A binder to this transcriptional regulator from Stappiaceae faced a chemically mixed site, part helix and part loop. Aliphatic side chains, which are best buried against a complementary shape, lay among hydroxyls, charges and backbone groups, which need polar partners if they are to give up water. The problem was to satisfy both with the loops of a nanobody. All structures and binding effects described here came from computation rather than experiment.

Target sequence: MESESQLGLATVLSVCNGPSSLSRKLGGHPTPQAISQWNRVPAERVPEISNVTGVPRHVIRPDLYQVPSLAREQSSSSPQTSKNVGVDP

Starting nanobody: DVQLVESGGGLVQAGGSLRVSCAASGRTSNTFTMGWFRQAPGKEREFVAAILLIVNRTYYADSVKGRFTISRDSAKNTVYLQMNSLKPEDTAVYYCAASKTPNIERFYLGEVVDYWGQGTQVTVSS

Co-folded model of the target and the binder:
């Protein structure tokens, strides 16, 4: 778990090409030096970092975020049953 | 840019096993996802399995969970799909796919796939 979060950070930094680029995408705070000291992405930073890097949250911090459903077709339409209108065999 | 070459396809009896390989060459340093899709005749291409290369996290379609295993050899830039307990419905052309983003949620849908292999035929006889 902890090593998976370290690899999540490594993924972020590889996508960004390093702490300086990530810091710039975040508006300069935290500084590149602060980012370089991270062992994992801080929990409160995950949403913003996911947005600016395109790395999914569950990849960044798998201990905090569940994998979303990967179903190709989301059959979420379950309207109330009026579809049984007088159907014969 | 990046070239993907599949190998290891063939004919196998139901219940058997087969391992397909995908070798990546070229500018692979910006590739973060590799995986497999398959397409049977008359059907749409469907997701099979993926691996996120830095984190080594694997993802599988429900139809293959427990039977197929994706793995990688980073020294060879090669991804493998071990297919066990094969069924006739696994018959398809298997395509290697790669992406410059670790966005598995889009990759699963066949989106953000930057590179495709030419495919390797897997045929499972009854």
């Amino acid at each position: 778990m902890e090593s998976e979060s370290q690899l999540g950070l490594a993924t972020v930094l590889s996508v960004c090409n390093g702490p300086s680029s990530l810091s710039r995408k975040l508006g300069g705070h935290p500084t590149p030096q602060a980012i370089s000291q991270w062992n994992r992405v801080p929990a409160e930073r995950v949403p913003e970092i996911s947005n600016v890097t395109g790395v999914p949250r569950h990849v960044i911090r798998p201990d905090l975020y569940q994998v979303p459903s990967l179903a190709r077709e989301q059959s979420s339409s379950s309207p109330q049953t009026s579809k049984n209108v007088g159907v014969d065999p | 840019d990046v070239q993907l070459v599949e190998s290891g396809g063939g004919l196998v009896q139901a219940g058997g096993s087969l391992r397909v390989s995908c070798a990546a060459s070229g500018r692979t340093s910006n590739t973060f996802t590799m995986g497999w899709f398959r397409q049977a005749p008359g059907k749409e291409r469907e997701f099979v399995a993926a691996i996120l290369l830095i984190v080594n996290r694997t993802y599988y379609a429900d139809s293959v969970k427990g039977r197929f295993t994706i793995s990688r050899d980073s020294a060879k830039n090669t991804v493998y799909l071990q297919m066990n307990s094969l069924k006739p419905e696994d018959t398809a052309v298997y395509y290697c796919a790669a992406s410059k983003t670790p966005n598995i949620e889009r990759f699963y849908l066949g989106e953000v796939v930057d590179y495709w292999g030419q495919g390797t035929q897997v045929t499972v006889s009854s």

Residues were numbered sequentially along each chain, not by an antibody scheme. In the starting model, the nanobody's Phe32 (CDR1) and Leu52, Ile54 and Val55 (CDR2) covered helical parts of the target, while CDR3 reached from the helices to the loop around target Leu70. Each design added one mutation to the current lead, initially this starting nanobody, and was compared with it.

## Design 1: F32Y

F32Y in CDR1 was predicted to be neutral. Phe32 had rested against target Ser14 and Val15. Tyrosine kept that packing and added hydrogen bonds to the Ser14 side chain and the backbone of both residues. The pose shifted, and binder Tyr59 gained packing against target His58. The new bonds may only have repaid the cost of desolvating the hydroxyl, and phenylalanine was retained.

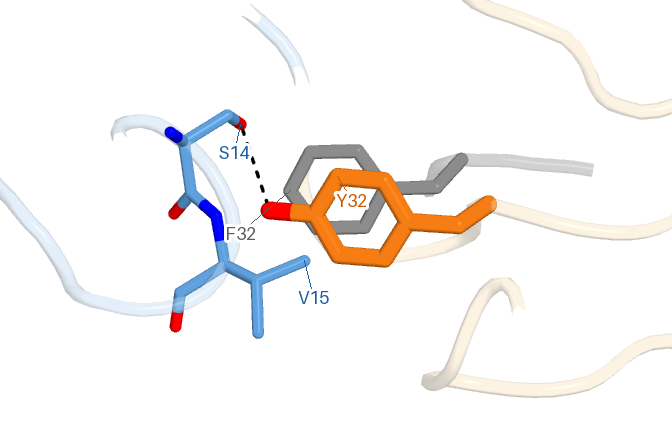
F32Y beside target Ser14 and Val15, with the old side chain in gray, the new one in orange and target residues in blue. Dashes in these pictures mark polar contacts in a single prediction; the text goes by what most predictions agree on, which may be fewer bonds.

## Design 2: V55L

The CDR2 mutation V55L was predicted to impair binding. Binder Val55 had sat against target Leu7 and Val59, but the leucine variant could not be placed reliably on the target. Since both side chains are hydrophobic, leucine's extra length was a plausible cause, and valine stayed.

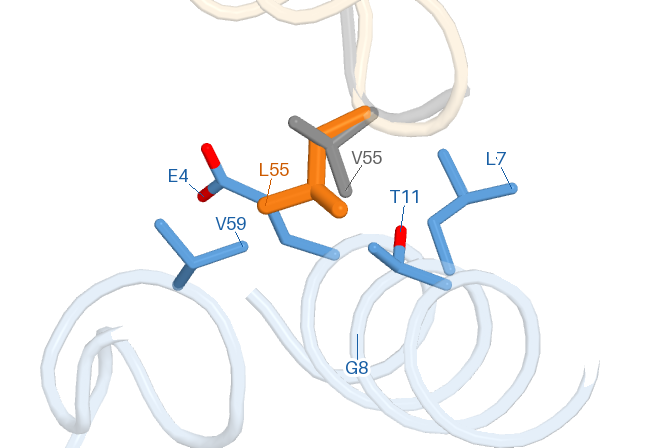
V55L overlaid on the earlier pose, near target Glu4, Leu7, Gly8, Thr11 and Val59.

## Design 3: T101S

T101S in CDR3 was predicted to leave binding essentially unchanged. Thr101 had only grazed target Gly54, and serine made no persistent contact. Binder Tyr59 gained packing on target His58, while binder Pro102 lost it on target Thr11. The threonine methyl group appeared to matter little, and the current lead stood.

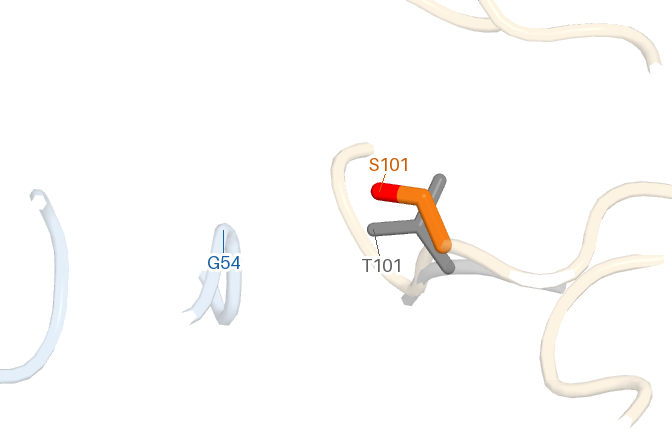
T101S near target Gly54.

## Design 4: I54A

With I54A in CDR2, the nanobody was predicted to bind worse. Ile54 had covered target Ala10 and Thr11, and the alanine variant yielded no trustworthy model of the complex. A lone methyl group was probably too short to reach this helical surface, and the mutation was dropped.

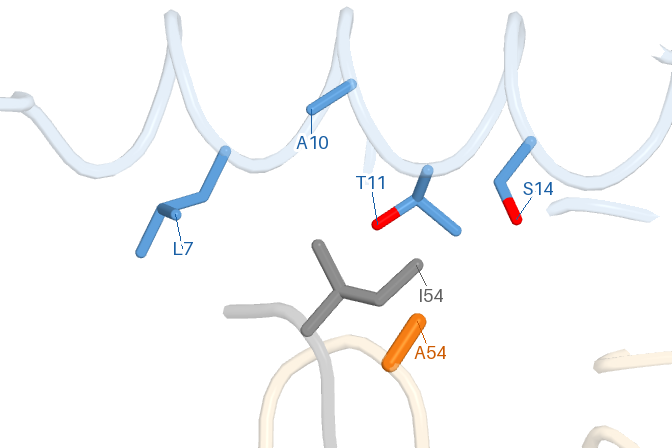
I54A with target Leu7, Ala10, Thr11 and Ser14.

## Design 5: I54N

At the same position, I54N was predicted to be neutral. Asparagine gave up the contact with target Ala10 but both packed against Thr11 and hydrogen-bonded to it. The pose moved, and binder Pro102 lost its own contact with Thr11. Together with the alanine result, this suggested that reaching the threonine, which offers both a methyl and a hydroxyl, mattered more than hydrophobicity. Isoleucine remained in the current lead.

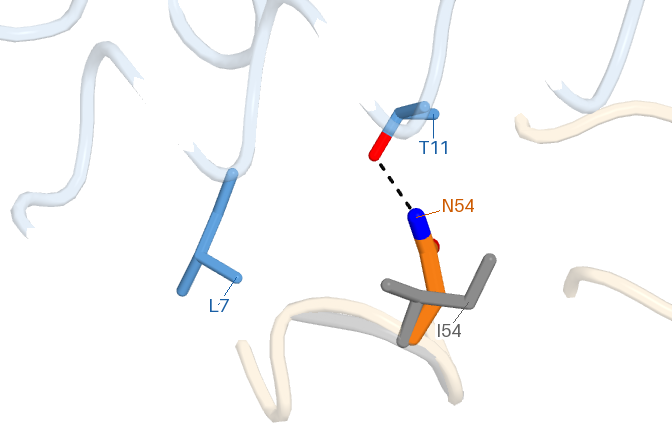
I54N near target Leu7 and Thr11, with the old binder superimposed on the new pose.

## Design 6: Y59L

Y59L in CDR2 was predicted to be strongly deleterious. Tyr59 had hydrogen-bonded to target His58 while lying against Val67 and Leu70, bridging helix and loop. With leucine, the binding orientation became uncertain. Leucine lacks both the hydroxyl and the broad ring, and either loss could have been responsible. Tyrosine was kept.

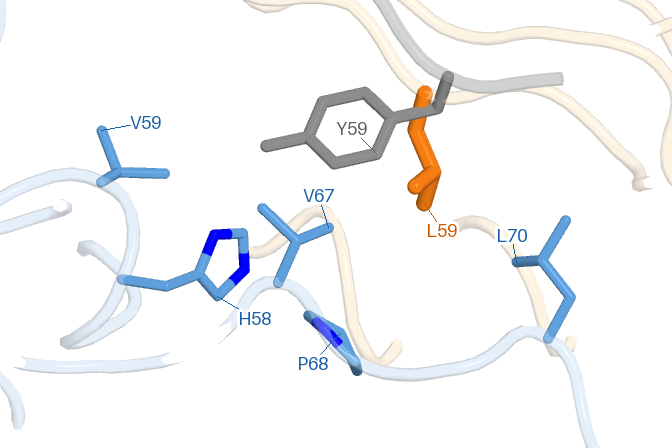
Y59L among target His58, Val59, Val67, Pro68 and Leu70.

## Design 7: F32V

The F32V variant was predicted to bind worse. Phenylalanine's packing on target Ser14 and Val15 gave way to a complex that could not be modelled with confidence. A short, branched side chain presumably could not cover the same surface, and the variant was set aside.

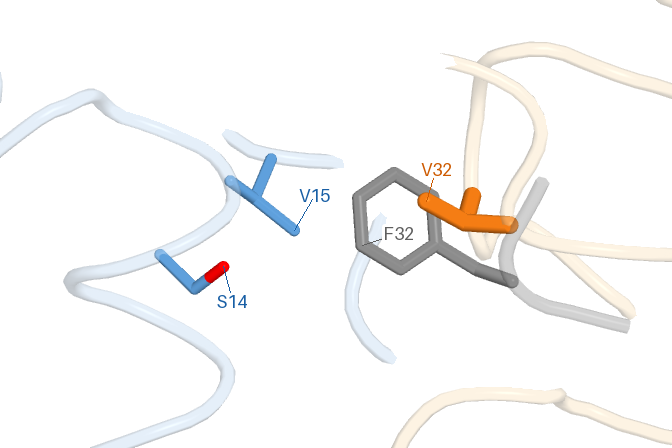
F32V beside target Ser14 and Val15.

## Design 8: F32N

F32N was predicted to be deleterious and was not adopted. With an amide replacing the ring that lay on target Ser14 and Val15, no dependable binding arrangement emerged. Only tyrosine had matched phenylalanine here, which pointed to a need for a large aromatic face.

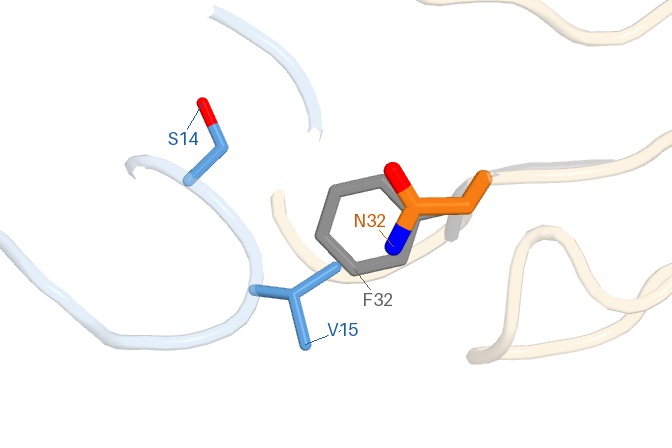
F32N placed on the earlier pose, beside target Ser14 and Val15.

## Design 9: P102F

P102F in CDR3 was predicted to impair binding severely. Pro102 had nestled against target Thr11, Val15 and Val55, whereas the phenylalanine variant had no well-defined placement. The larger ring may have overfilled this space, or the loop may have needed proline's backbone constraint. Proline stayed.

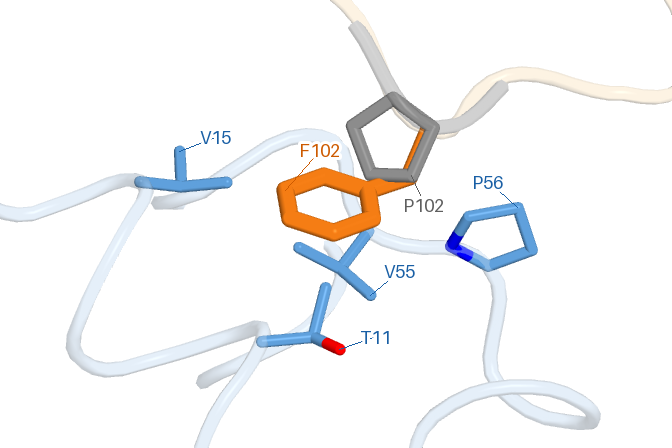
P102F overlaid on the earlier pose, with target Thr11, Val15, Val55 and Pro56.

## Design 10: L109Y

The CDR3 mutation L109Y was predicted to improve binding. Leu109 had merely brushed target Ala71 and Arg72. Tyrosine packed against both and hydrogen-bonded to the Arg72 backbone. A longer side chain with a polar tip seemed well suited to a loop with available backbone groups, and this design became the current lead.

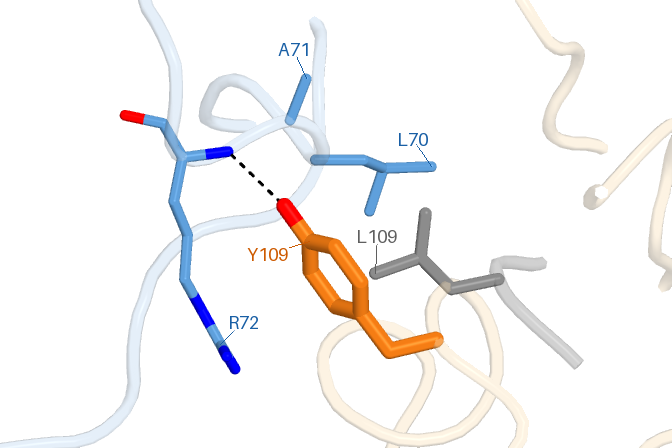
L109Y beside target Leu70, Ala71 and Arg72.

## Design 11: N103Q

N103Q, also in CDR3, was predicted to be beneficial. Asn103 had made only glancing contact with target Gly54 and Pro56. Glutamine settled against Gly54, and the neighbouring binder Pro102 gained packing on Pro56. The extra methylene probably supplied the reach to meet a residue that has no side chain. N103Q was carried forward with L109Y.

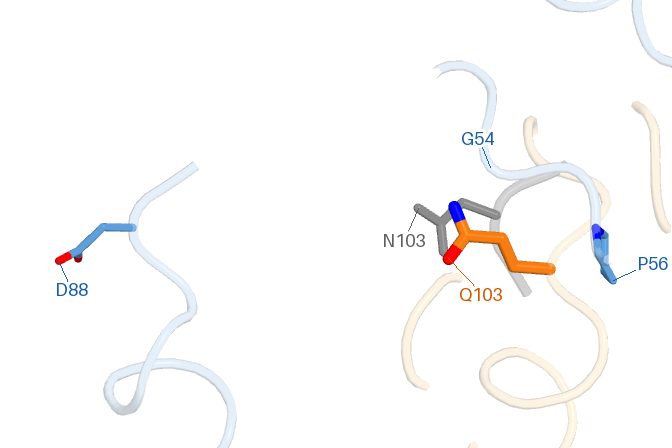
N103Q with target Gly54, Pro56 and Asp88.

## Design 12: V55I

The V55I variant was predicted to bind much worse. Valine had contacted target Leu7 and Val59, but isoleucine kept only Leu7. Farther away, binder Tyr109 lost its packing on target Arg72, and binder Glu111 lost a salt bridge to that arginine. As with leucine, one added carbon seemed more than this position could accommodate, so valine was preserved.

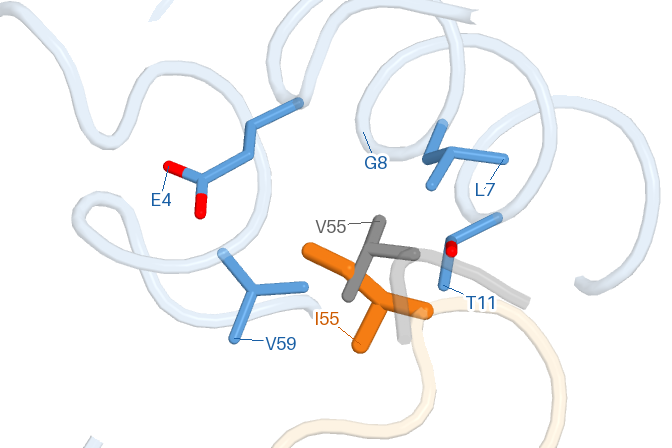
V55I near target Glu4, Leu7, Gly8, Thr11 and Val59.

## Design 13: R57L

With R57L in CDR2, the nanobody was predicted to bind better. Arg57 had formed a salt bridge with target Glu4 and a hydrogen bond to the His58 backbone. Leucine surrendered both and packed on target Val59, joining binder Leu52 and Val55. Polar bonds compete with water, so extending this hydrophobic cluster was plausibly worth more than the bonds lost. R57L joined the current lead.

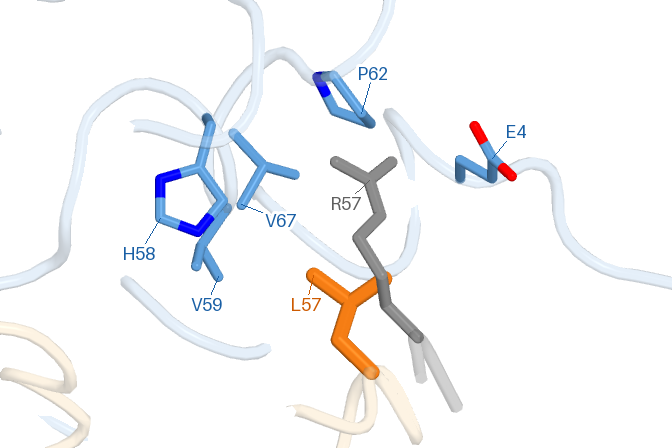
R57L with target Glu4, His58, Val59, Pro62 and Val67.

## Design 14: F32Y

Introduced into the new current lead, F32Y was again predicted to be neutral. Tyrosine preserved the packing on target Ser14 and Val15, hydrogen-bonded to their backbone and to the serine side chain, and shifted the pose. Additional hydrogen bonds thus brought no clear gain in either background, and Phe32 remained.

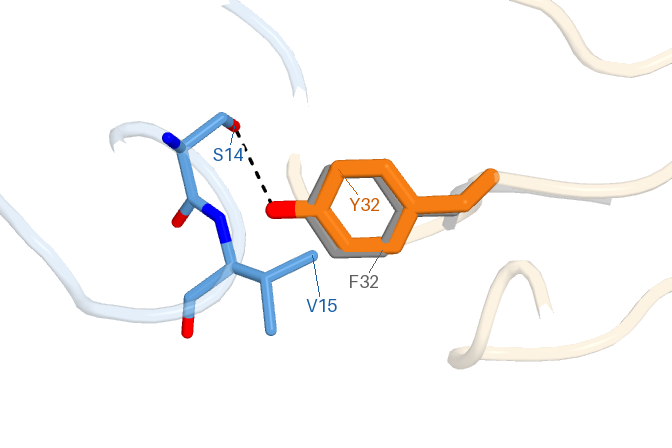
F32Y in the updated nanobody, beside target Ser14 and Val15.

## Design 15: R106W

R106W in CDR3 was predicted to be highly deleterious and was discarded. Neither arginine nor tryptophan touched the target consistently, yet the pose changed. Direct contacts did not explain this result.

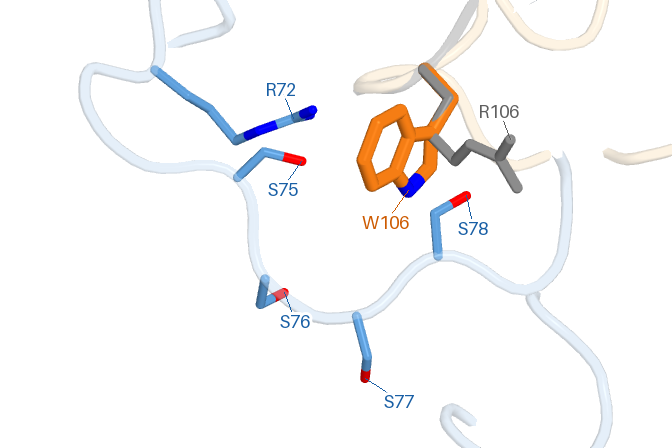
R106W near target Arg72 and Ser75 to Ser78, with the old binder superimposed on the new pose.

## Design 16: Y108N

Y108N in CDR3 was predicted to impair binding greatly. Tyr108 had lain against target Leu70 and Ala71, whereas asparagine only skimmed Leu70 and Arg72. The pose shifted, and new packing of binder Glu105 on Leu70 did not compensate. A small amide was probably a poor cover for this nonpolar stretch, and tyrosine was retained.

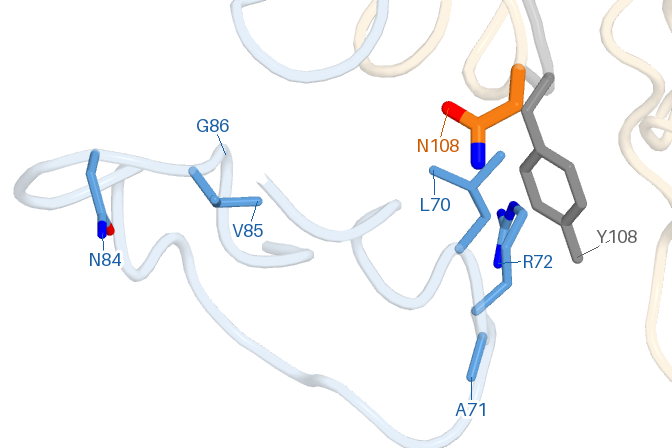
Y108N with target Leu70, Ala71, Arg72, Asn84, Val85 and Gly86.

## Design 17: R106P

The R106P variant was predicted to bind far worse and was rejected. Like arginine, proline had no lasting target contact, but the pose moved, binder Tyr59 lost target Leu70, and binder Glu105 lost target Pro68. Because tryptophan had also been costly, Arg106 may have supported the conformation of CDR3, although the contacts could not establish this.

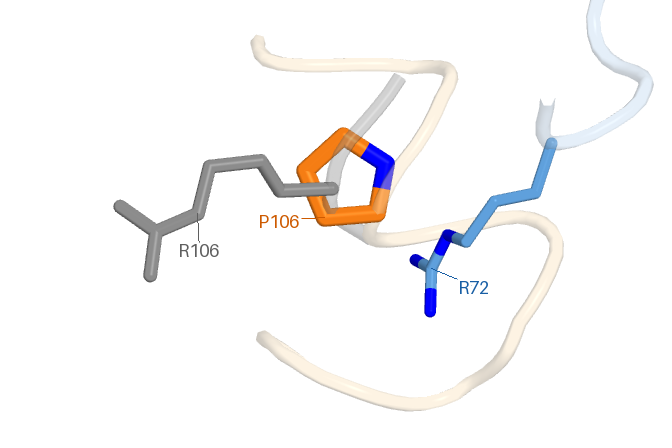
R106P near target Arg72.

## The final design

The best design overall was design 13, which combined L109Y, N103Q and R57L. It was predicted to bind far better than the starting nanobody, with a confidently modelled interface.

Final nanobody: DVQLVESGGGLVQAGGSLRVSCAASGRTSNTFTMGWFRQAPGKEREFVAAILLIVNLTYYADSVKGRFTISRDSAKNTVYLQMNSLKPEDTAVYYCAASKTPQIERFYYGEVVDYWGQGTQVTVSS

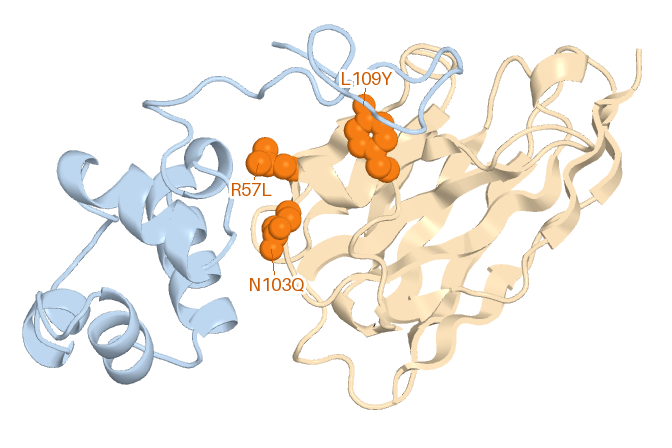
The final complex, with the target in pale blue, the binder in pale orange and the side chains that differ from the start as orange spheres.

On the target's helices, the predictions favored closely fitted packing. Binder Leu52, Val55 and Leu57 clustered on target Val59, with Val55 also meeting Leu7. Binder position 32 called for an aromatic ring over Ser14 and Val15, and position 54 for a side chain, polar or not, that reached Thr11. In CDR3, Pro102 fitted against target Val15, Val55 and Pro56, with Gln103 alongside on Gly54.

Along the target's extended loop, the predictions favored tyrosines. Binder Tyr59 linked His58 to Val67 and Leu70, and Tyr108 covered Leu70 and Ala71. Tyr109 hydrogen-bonded to the Arg72 backbone and, in the final model, packed on Gln80. Binder Ile104 and Glu105 added contacts with Leu70 and Pro68, respectively.

The predictions disfavored added bulk at binder positions 55 and 102, smaller nonaromatic side chains at 32, 59 and 108, truncation to alanine at 54, and tryptophan or proline in place of Arg106, despite its lack of steady contact.